Tuning a nanobody against a MarR family regulator

The starting design is a nanobody docked against a MarR family EPS-associated transcriptional regulator from Alphaproteobacteria, with all three CDRs in contact. Every structure and binding outcome here is computed, and none is measured.

Target sequence: MASRREEQQEDIRFRVLRLLTDNPQMSTRDIANAVGISNGAAFYCLSALVEKGLLKLGNFTASTHKGRYAYILTPRGIREKGVLTANFLKRKRNEYDALRREIAALEDEVGISVDE

Starting nanobody: QVQLVETGGGLVQTGGSLRLSCKASGRTLPPIIMGWFRQAPGKERDFVAKIDVGSGYTTYADSVKGRFTISRDNASNMVYLLMNNLKPEDTAVYYCAAIVFPDPDEDDESSYHYWGQGTQVTVSS

Here is the predicted structure of the unmutated complex.
Amino acid sequence: MASRREEQQEDIRFRVLRLLTDNPQMSTRDIANAVGISNGAAFYCLSALVEKGLLKLGNFTASTHKGRYAYILTPRGIREKGVLTANFLKRKRNEYDALRREIAALEDEVGISVDE
Amino acid sequence: QVQLVETGGGLVQTGGSLRLSCKASGRTLPPIIMGWFRQAPGKERDFVAKIDVGSGYTTYADSVKGRFTISRDNASNMVYLLMNNLKPEDTAVYYCAAIVFPDPDEDDESSYHYWGQGTQVTVSS
């Protein structure tokens, strides 16, 4: 099973892939800000995604002044995003269940204290 | 790993010309912007020129506009800086640099992900 640090890294990959699905022309700085990580961490994440063949940059050379670049999830990247989505949801559900149990226990303590 | 290697530096007289070359090599992260910066002794590193790999669009610092020409050979992954009408104030270490992911501030050195070791250009009076 994944450690807490490994789960955080998976969550970052998921959030980056999700952002780029909807915002394929974001800068590294904008990605870092939106995910809440450093510019260096965003660079490493993007580099790893490209190196693993999950993500690529498409060049749209219609502009006569500047090249246009957009991130494209590869078929492998789309499949990996699906796996990461399922894992992210499972972790969030576990966190929710744990919080629910803690709140219930505190409510019982207050009720026990009040009943007496 | 991307590596940038500059060549073509040297000593030249005022009014002379030099052509700098930069070869980018790397596995999977091809650059989208290639640029040249220079640093004179005791000064900050300054932008000189850049070229967009996809469109071929070029941008120059005001101080070199009309004298310097940046170009790229896509087949060889070579980037060139042709420097004409050189002046003593052009004396500096010239660095090749590359952007591999989009960034809004392509003239700012902080946006460049990879750097060469630099090549010395000395312009004598």

Numbering runs sequentially along each chain, with no antibody scheme. In CDR3, Phe101 lies against the target's Phe43, Leu46, Ser47, Val50, Leu57 and Tyr71, with Pro102 beside it. The nanobody's Val100, His113 and Tyr114 also touch Phe43, and its Asp103 forms a salt bridge with target Arg29. CDR1 rests on target Ser47, Val50 and Tyr69, while CDR2 hydrogen-bonds to Tyr69 and Gly67. Each design below adds nanobody swaps to the running best.

1. G54N is predicted to strengthen binding. In CDR2, Gly54 reaches target Tyr69 through its backbone, whereas asparagine hydrogen-bonds to it with a side chain. That neutral polar contact seems to outweigh the loss of the bond from nanobody Asp52 to the target's Gly67 backbone. The swap carries forward.

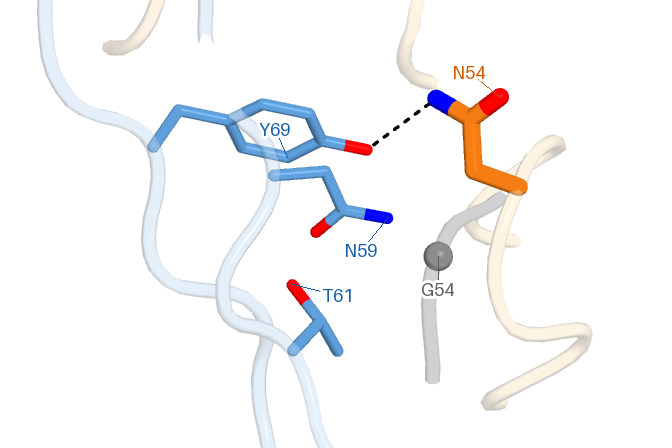
G54N beside target Asn59, Thr61 and Tyr69, with the old side chain gray, the new one orange and target residues blue. Each close-up shows one of several predicted models, with close polar atoms joined by dashes; the text follows the consensus of the predictions, so the two can differ.

2. The N54I/H113K/Y114F variant loses a great deal of predicted strength, and no reliable pose emerges. Isoleucine cannot make Asn54's hydrogen bond to target Tyr69, and the other swaps alter two CDR3 residues touching target Phe43. Any of the three could be responsible, and none is kept.

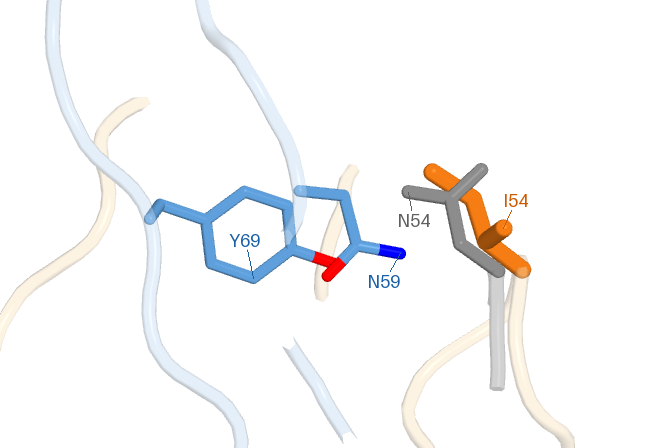
N54I, overlaid on the earlier pose, near target Asn59 and Tyr69.

3. Incorporating T28N/N54G/S55T reduces predicted affinity. The nanobody's position 28 trades a faint contact with target Glu51 for one with Val50, and Thr55 meets target Thr61 as serine did. Gly54 restores the original CDR2 hydrogen bonds, while nanobody Leu29 and Pro102 lose contact with target Ser47 and Tyr69, respectively. Undoing design 1 is the likely cost, so Asn54 stays.

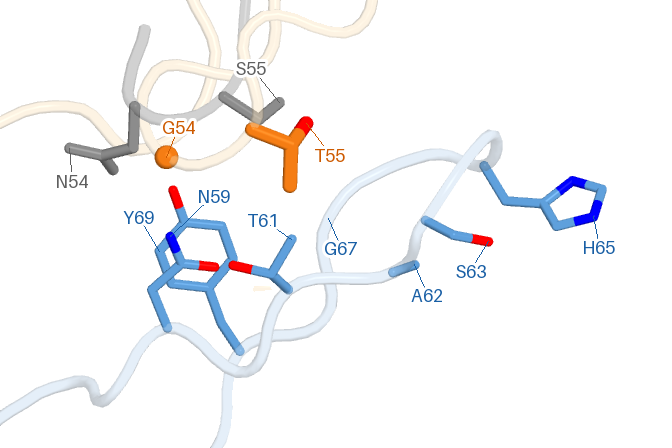
S55T and N54G near target Asn59, Thr61, Gly67 and Tyr69.

4. S55T alone leaves predicted binding about unchanged. Serine rests against target Thr61, while threonine only grazes Asn59, His65 and Gly67. The extra methyl appears to matter little here, which also makes it an unlikely cause of design 3's loss. Serine remains.

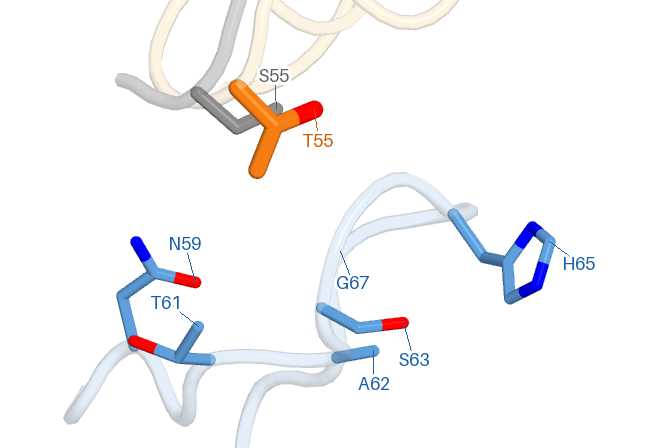
S55T alongside target Asn59, Thr61, His65 and Gly67.

5. The N54D variant's modelled interaction is far weaker than the running best's, with no dependable pose. Aspartate is nearly asparagine's shape, but it is charged and its side chain cannot donate a hydrogen bond. The site beside target Tyr69 probably suits a neutral amide much better, and Asn54 is retained.

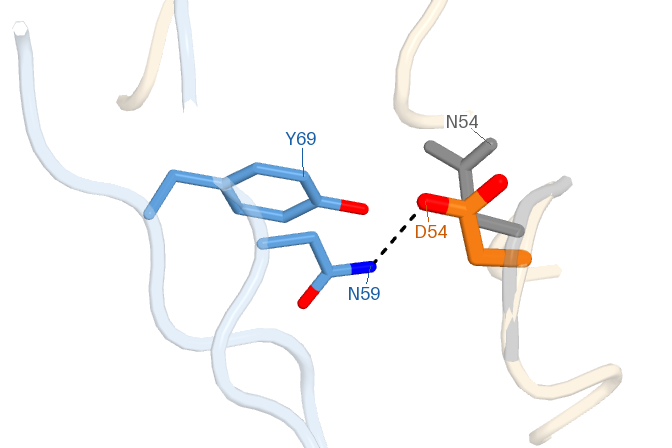
N54D next to target Asn59 and Tyr69.

6. Incorporating H113Q lowers expected affinity. Glutamine still touches target Phe43, but nanobody Val100 no longer does. In this background, the histidine ring may help hold CDR3 together around that aromatic side chain. The swap is dropped.

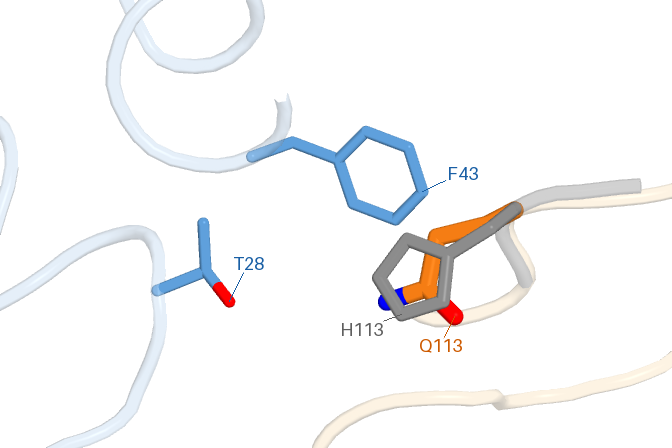
H113Q with target Thr28 and Phe43.

7. S55V/F101L/D103M strengthens predicted binding. Val55 only brushes the target's loop around Thr61. Leu101 keeps target Phe43, Leu46 and Tyr71 but misses Ser47 and Val50, and Met103 gives up the Arg29 salt bridge for glancing contact with target Ser27 and Thr28. Meanwhile, nanobody Leu29 gains target Glu51, and Pro102's backbone gains hydrogen bonds to target Thr28. A better seated CDR3 backbone may be worth more than the salt bridge, though no single swap can take the credit. All three carry forward.

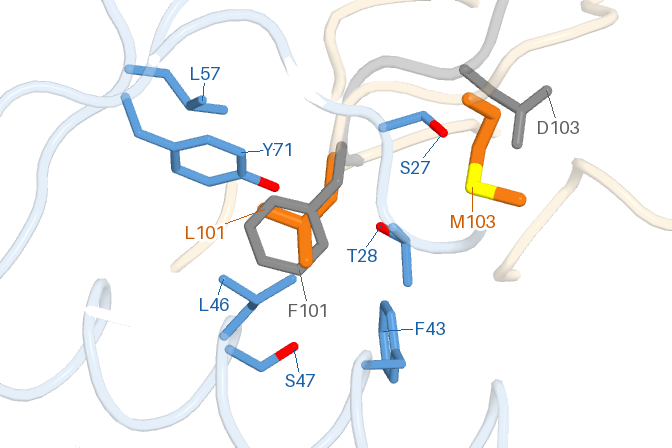
F101L and D103M among target Ser27, Thr28, Phe43, Leu46 and Tyr71.

8. The Y57F/L101K/P102R variant falls far below the running best in predicted strength, and its placement is uncertain. Nanobody Tyr57, which lay on target Thr64 and His65, loses its hydroxyl. The other swaps bring positive charges to the largely nonpolar patch of target Phe43, Leu46, Leu57 and Tyr71. Burying those charges is the more plausible problem, and the set is discarded.

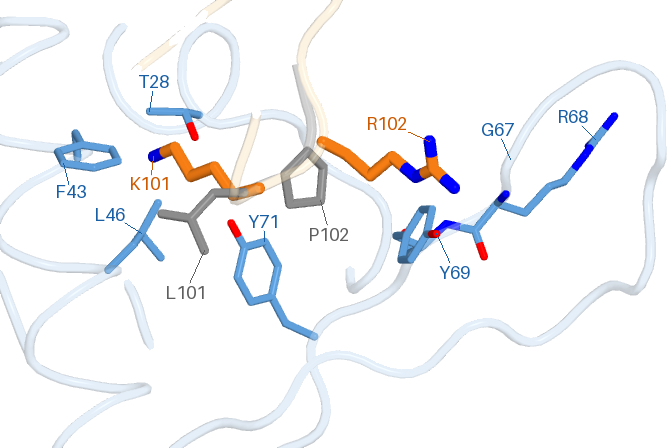
P102R and L101K, overlaid on the earlier pose, near target Thr28, Phe43, Leu46 and Tyr71.

9. Incorporating L29Y/N54S/M103Q sharply reduces predicted affinity. In CDR1, Tyr29 hydrogen-bonds to target Ser47 and keeps Val50, but both it and nanobody Thr28 lose Glu51. Ser54 bonds to target Asn59 as well as Tyr69, and Gln103 stays peripheral, much like methionine. These contacts don't explain so large a drop, and added hydrogen bonds evidently guarantee nothing. None of the swaps is kept.

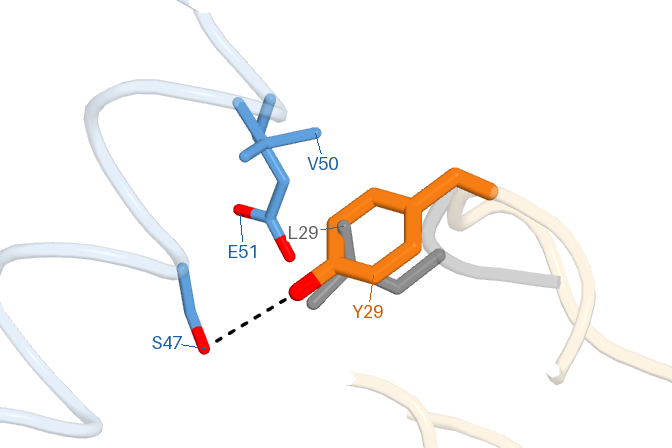
L29Y against target Ser47, Val50 and Glu51.

10. L101F leaves computed binding essentially where it was. The ring regains target Ser47 and Val50, while nanobody Leu29 loses target Glu51. Either hydrophobic side chain seems to serve, which suggests design 7 owed its gain to the swaps at 55 or 103. Leucine stays in the running best.

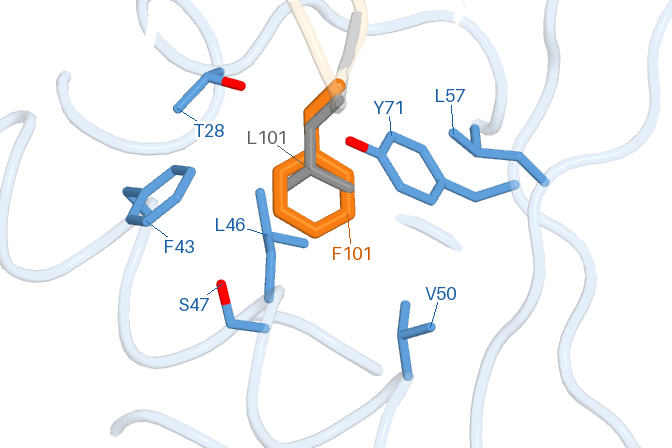
L101F amid target Phe43, Leu46, Ser47, Val50 and Tyr71.

11. The P102Q variant loses predicted strength against the running best. Glutamine preserves the backbone bonds to target Thr28 and adds hydrogen bonds with Tyr69 and Tyr71, but gives up proline's contact with target Leu57. Proline's nonpolar, rigid ring is probably worth more than those polar additions, and it is retained.

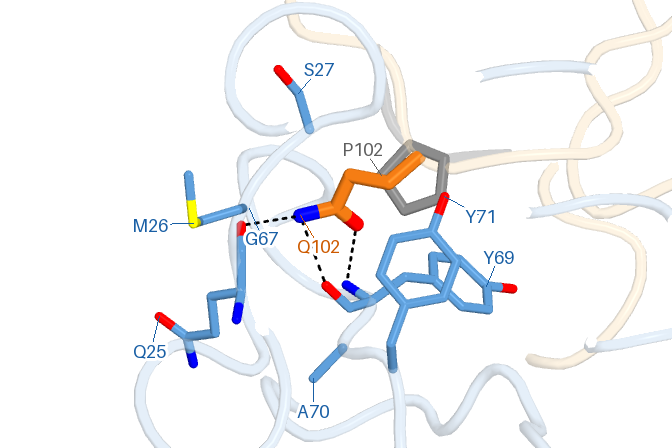
P102Q near target Ser27, Tyr69 and Tyr71.

12. Incorporating P30R/V55T/L101F boosts predicted affinity. Position 30 in CDR1 makes no lasting target contact as either proline or arginine. Thr55 now settles on target Thr61 and hydrogen-bonds to the backbones of Thr64 and His65, and Phe101 again reaches target Ser47 and Val50. Elsewhere, the backbone of framework Gln1 bonds to target Glu51 as Leu29 lets go of it, and nanobody Met103 sits more firmly on target Thr28. L101F and S55T were each neutral alone, so the gain may come from the combination or from an indirect effect of Arg30. All three carry forward.

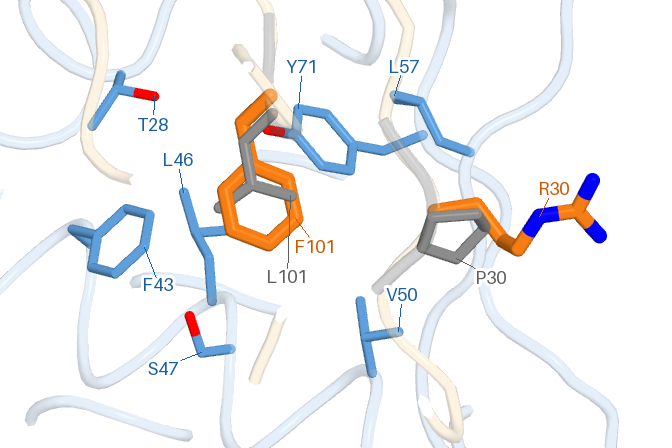
L101F and P30R, shown with target Phe43, Leu46, Ser47, Val50 and Tyr71.

13. D52F/F101N/P102I greatly weakens predicted binding, leaving no trustworthy pose. Phenylalanine cannot replace Asp52's hydrogen bond to target Tyr69, asparagine puts a small polar group on the hydrophobic patch, and isoleucine removes proline's backbone constraint. With three central contacts changed together, the blame can't be divided. The set is rejected.

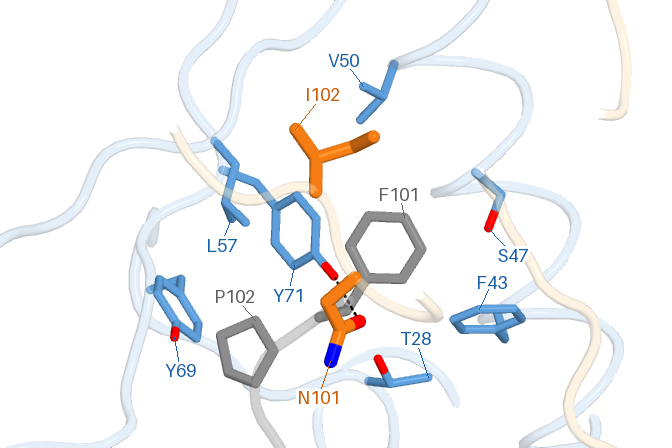
F101N and P102I by target Thr28, Phe43, Val50, Leu57 and Tyr71.

14. The H113Q variant, on the current background, roughly keeps the predicted strength of the running best. Glutamine touches target Phe43 as histidine does. Unlike in design 6, nanobody Val100 holds on to Phe43, and Leu29 also regains target Glu51. The cost of this swap apparently depends on the surrounding sequence. With nothing gained, histidine stays.

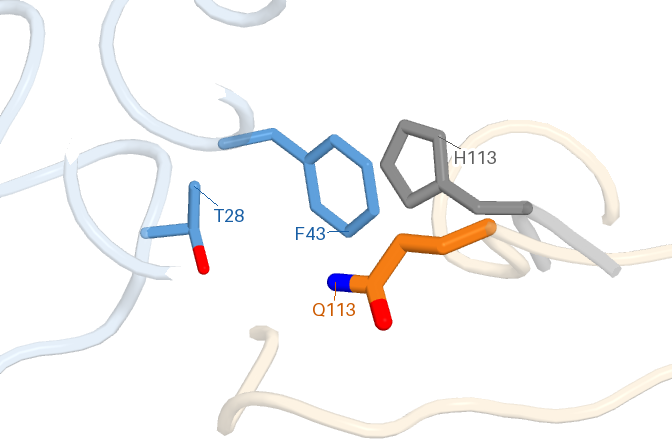
H113Q near target Thr28 and Phe43.

15. Incorporating I32F/N54L/M103Y cuts expected affinity severely, and the pose is unresolved. Larger rings replace Ile32, which lay on target Leu57 and Tyr69, and Met103, which lay on target Thr28, so crowding is possible. Leucine also removes Asn54's hydrogen bond to Tyr69. The causes can't be separated, and nothing carries forward.

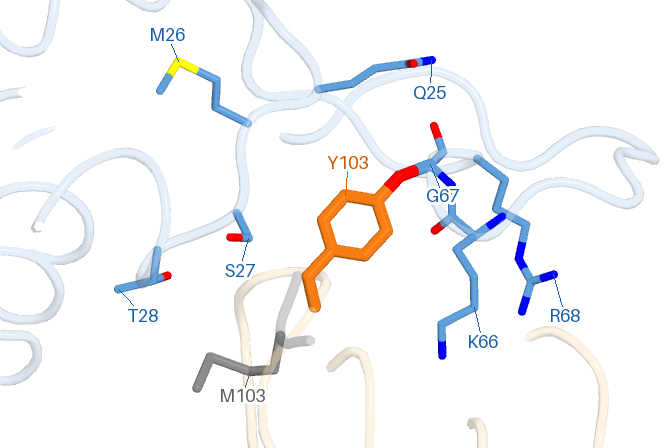
M103Y near target Ser27, Thr28, Lys66 and Gly67.

16. I32V/V100D/F101L is predicted to weaken binding drastically, with no convincing pose. Valine shortens the CDR1 side chain that meets target Leu57 and Tyr69, and aspartate puts a charge where Val100 touched target Phe43. Since leucine was tolerated at 101 earlier, the charge is the leading suspect, although I32V is untested alone. The swaps are dropped.

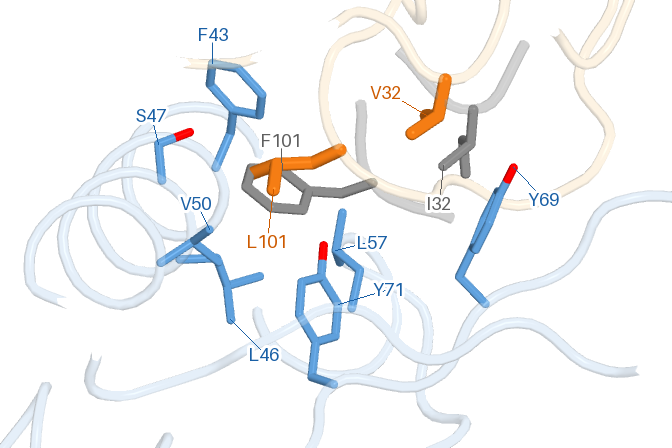
F101L and I32V with target Phe43, Leu46, Leu57, Tyr69 and Tyr71.

The overall best is design 12, which differs from the start by P30R/G54N/S55T/D103M. It is predicted to bind far better than the start, with a confidently modelled interface.

Final nanobody: QVQLVETGGGLVQTGGSLRLSCKASGRTLRPIIMGWFRQAPGKERDFVAKIDVNTGYTTYADSVKGRFTISRDNASNMVYLLMNNLKPEDTAVYYCAAIVFPMPDEDDESSYHYWGQGTQVTVSS

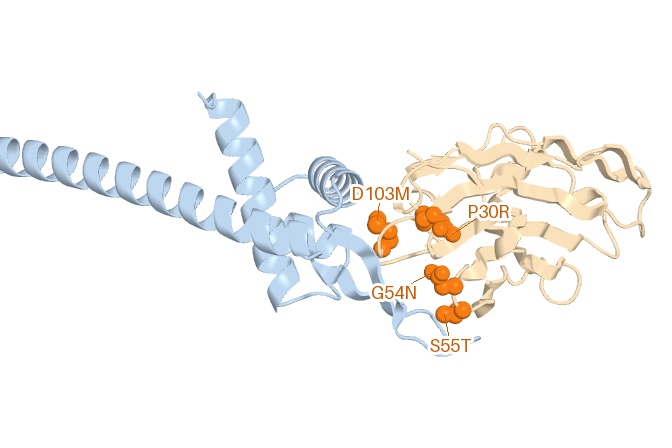
The final complex, with the target pale blue, the nanobody pale orange and the side chains that differ from the start as orange spheres.

For this target, the predictions favor a hydrophobic CDR3 core: Phe or Leu at 101 against target Phe43, Leu46 and Tyr71, Val100 on Phe43, and Pro102 on Leu57 and Tyr71 with its backbone bonded to target Thr28. The nanobody's His113 and Tyr114 complete the cover over Phe43, and methionine works at 103 without a salt bridge. Target Tyr69 is the second anchor, served by Ile32, Asp52 and especially a neutral amide at 54, where every alternative appeared only in designs that fared worse than with asparagine. Around the edges, the best design keeps Leu29 on target Ser47 and Val50, and sets Thr55 and Tyr57 against the target loop from Thr61 to Lys66.

The predictions argue against aspartate at 54 and glutamine at 102. On the less direct evidence of combined swaps, they also disfavor charged or polar side chains at 100 and 101, and bulky aromatics at 29, 32 and 52. Extra hydrogen bonds appear to be a poor trade when they cost nonpolar packing.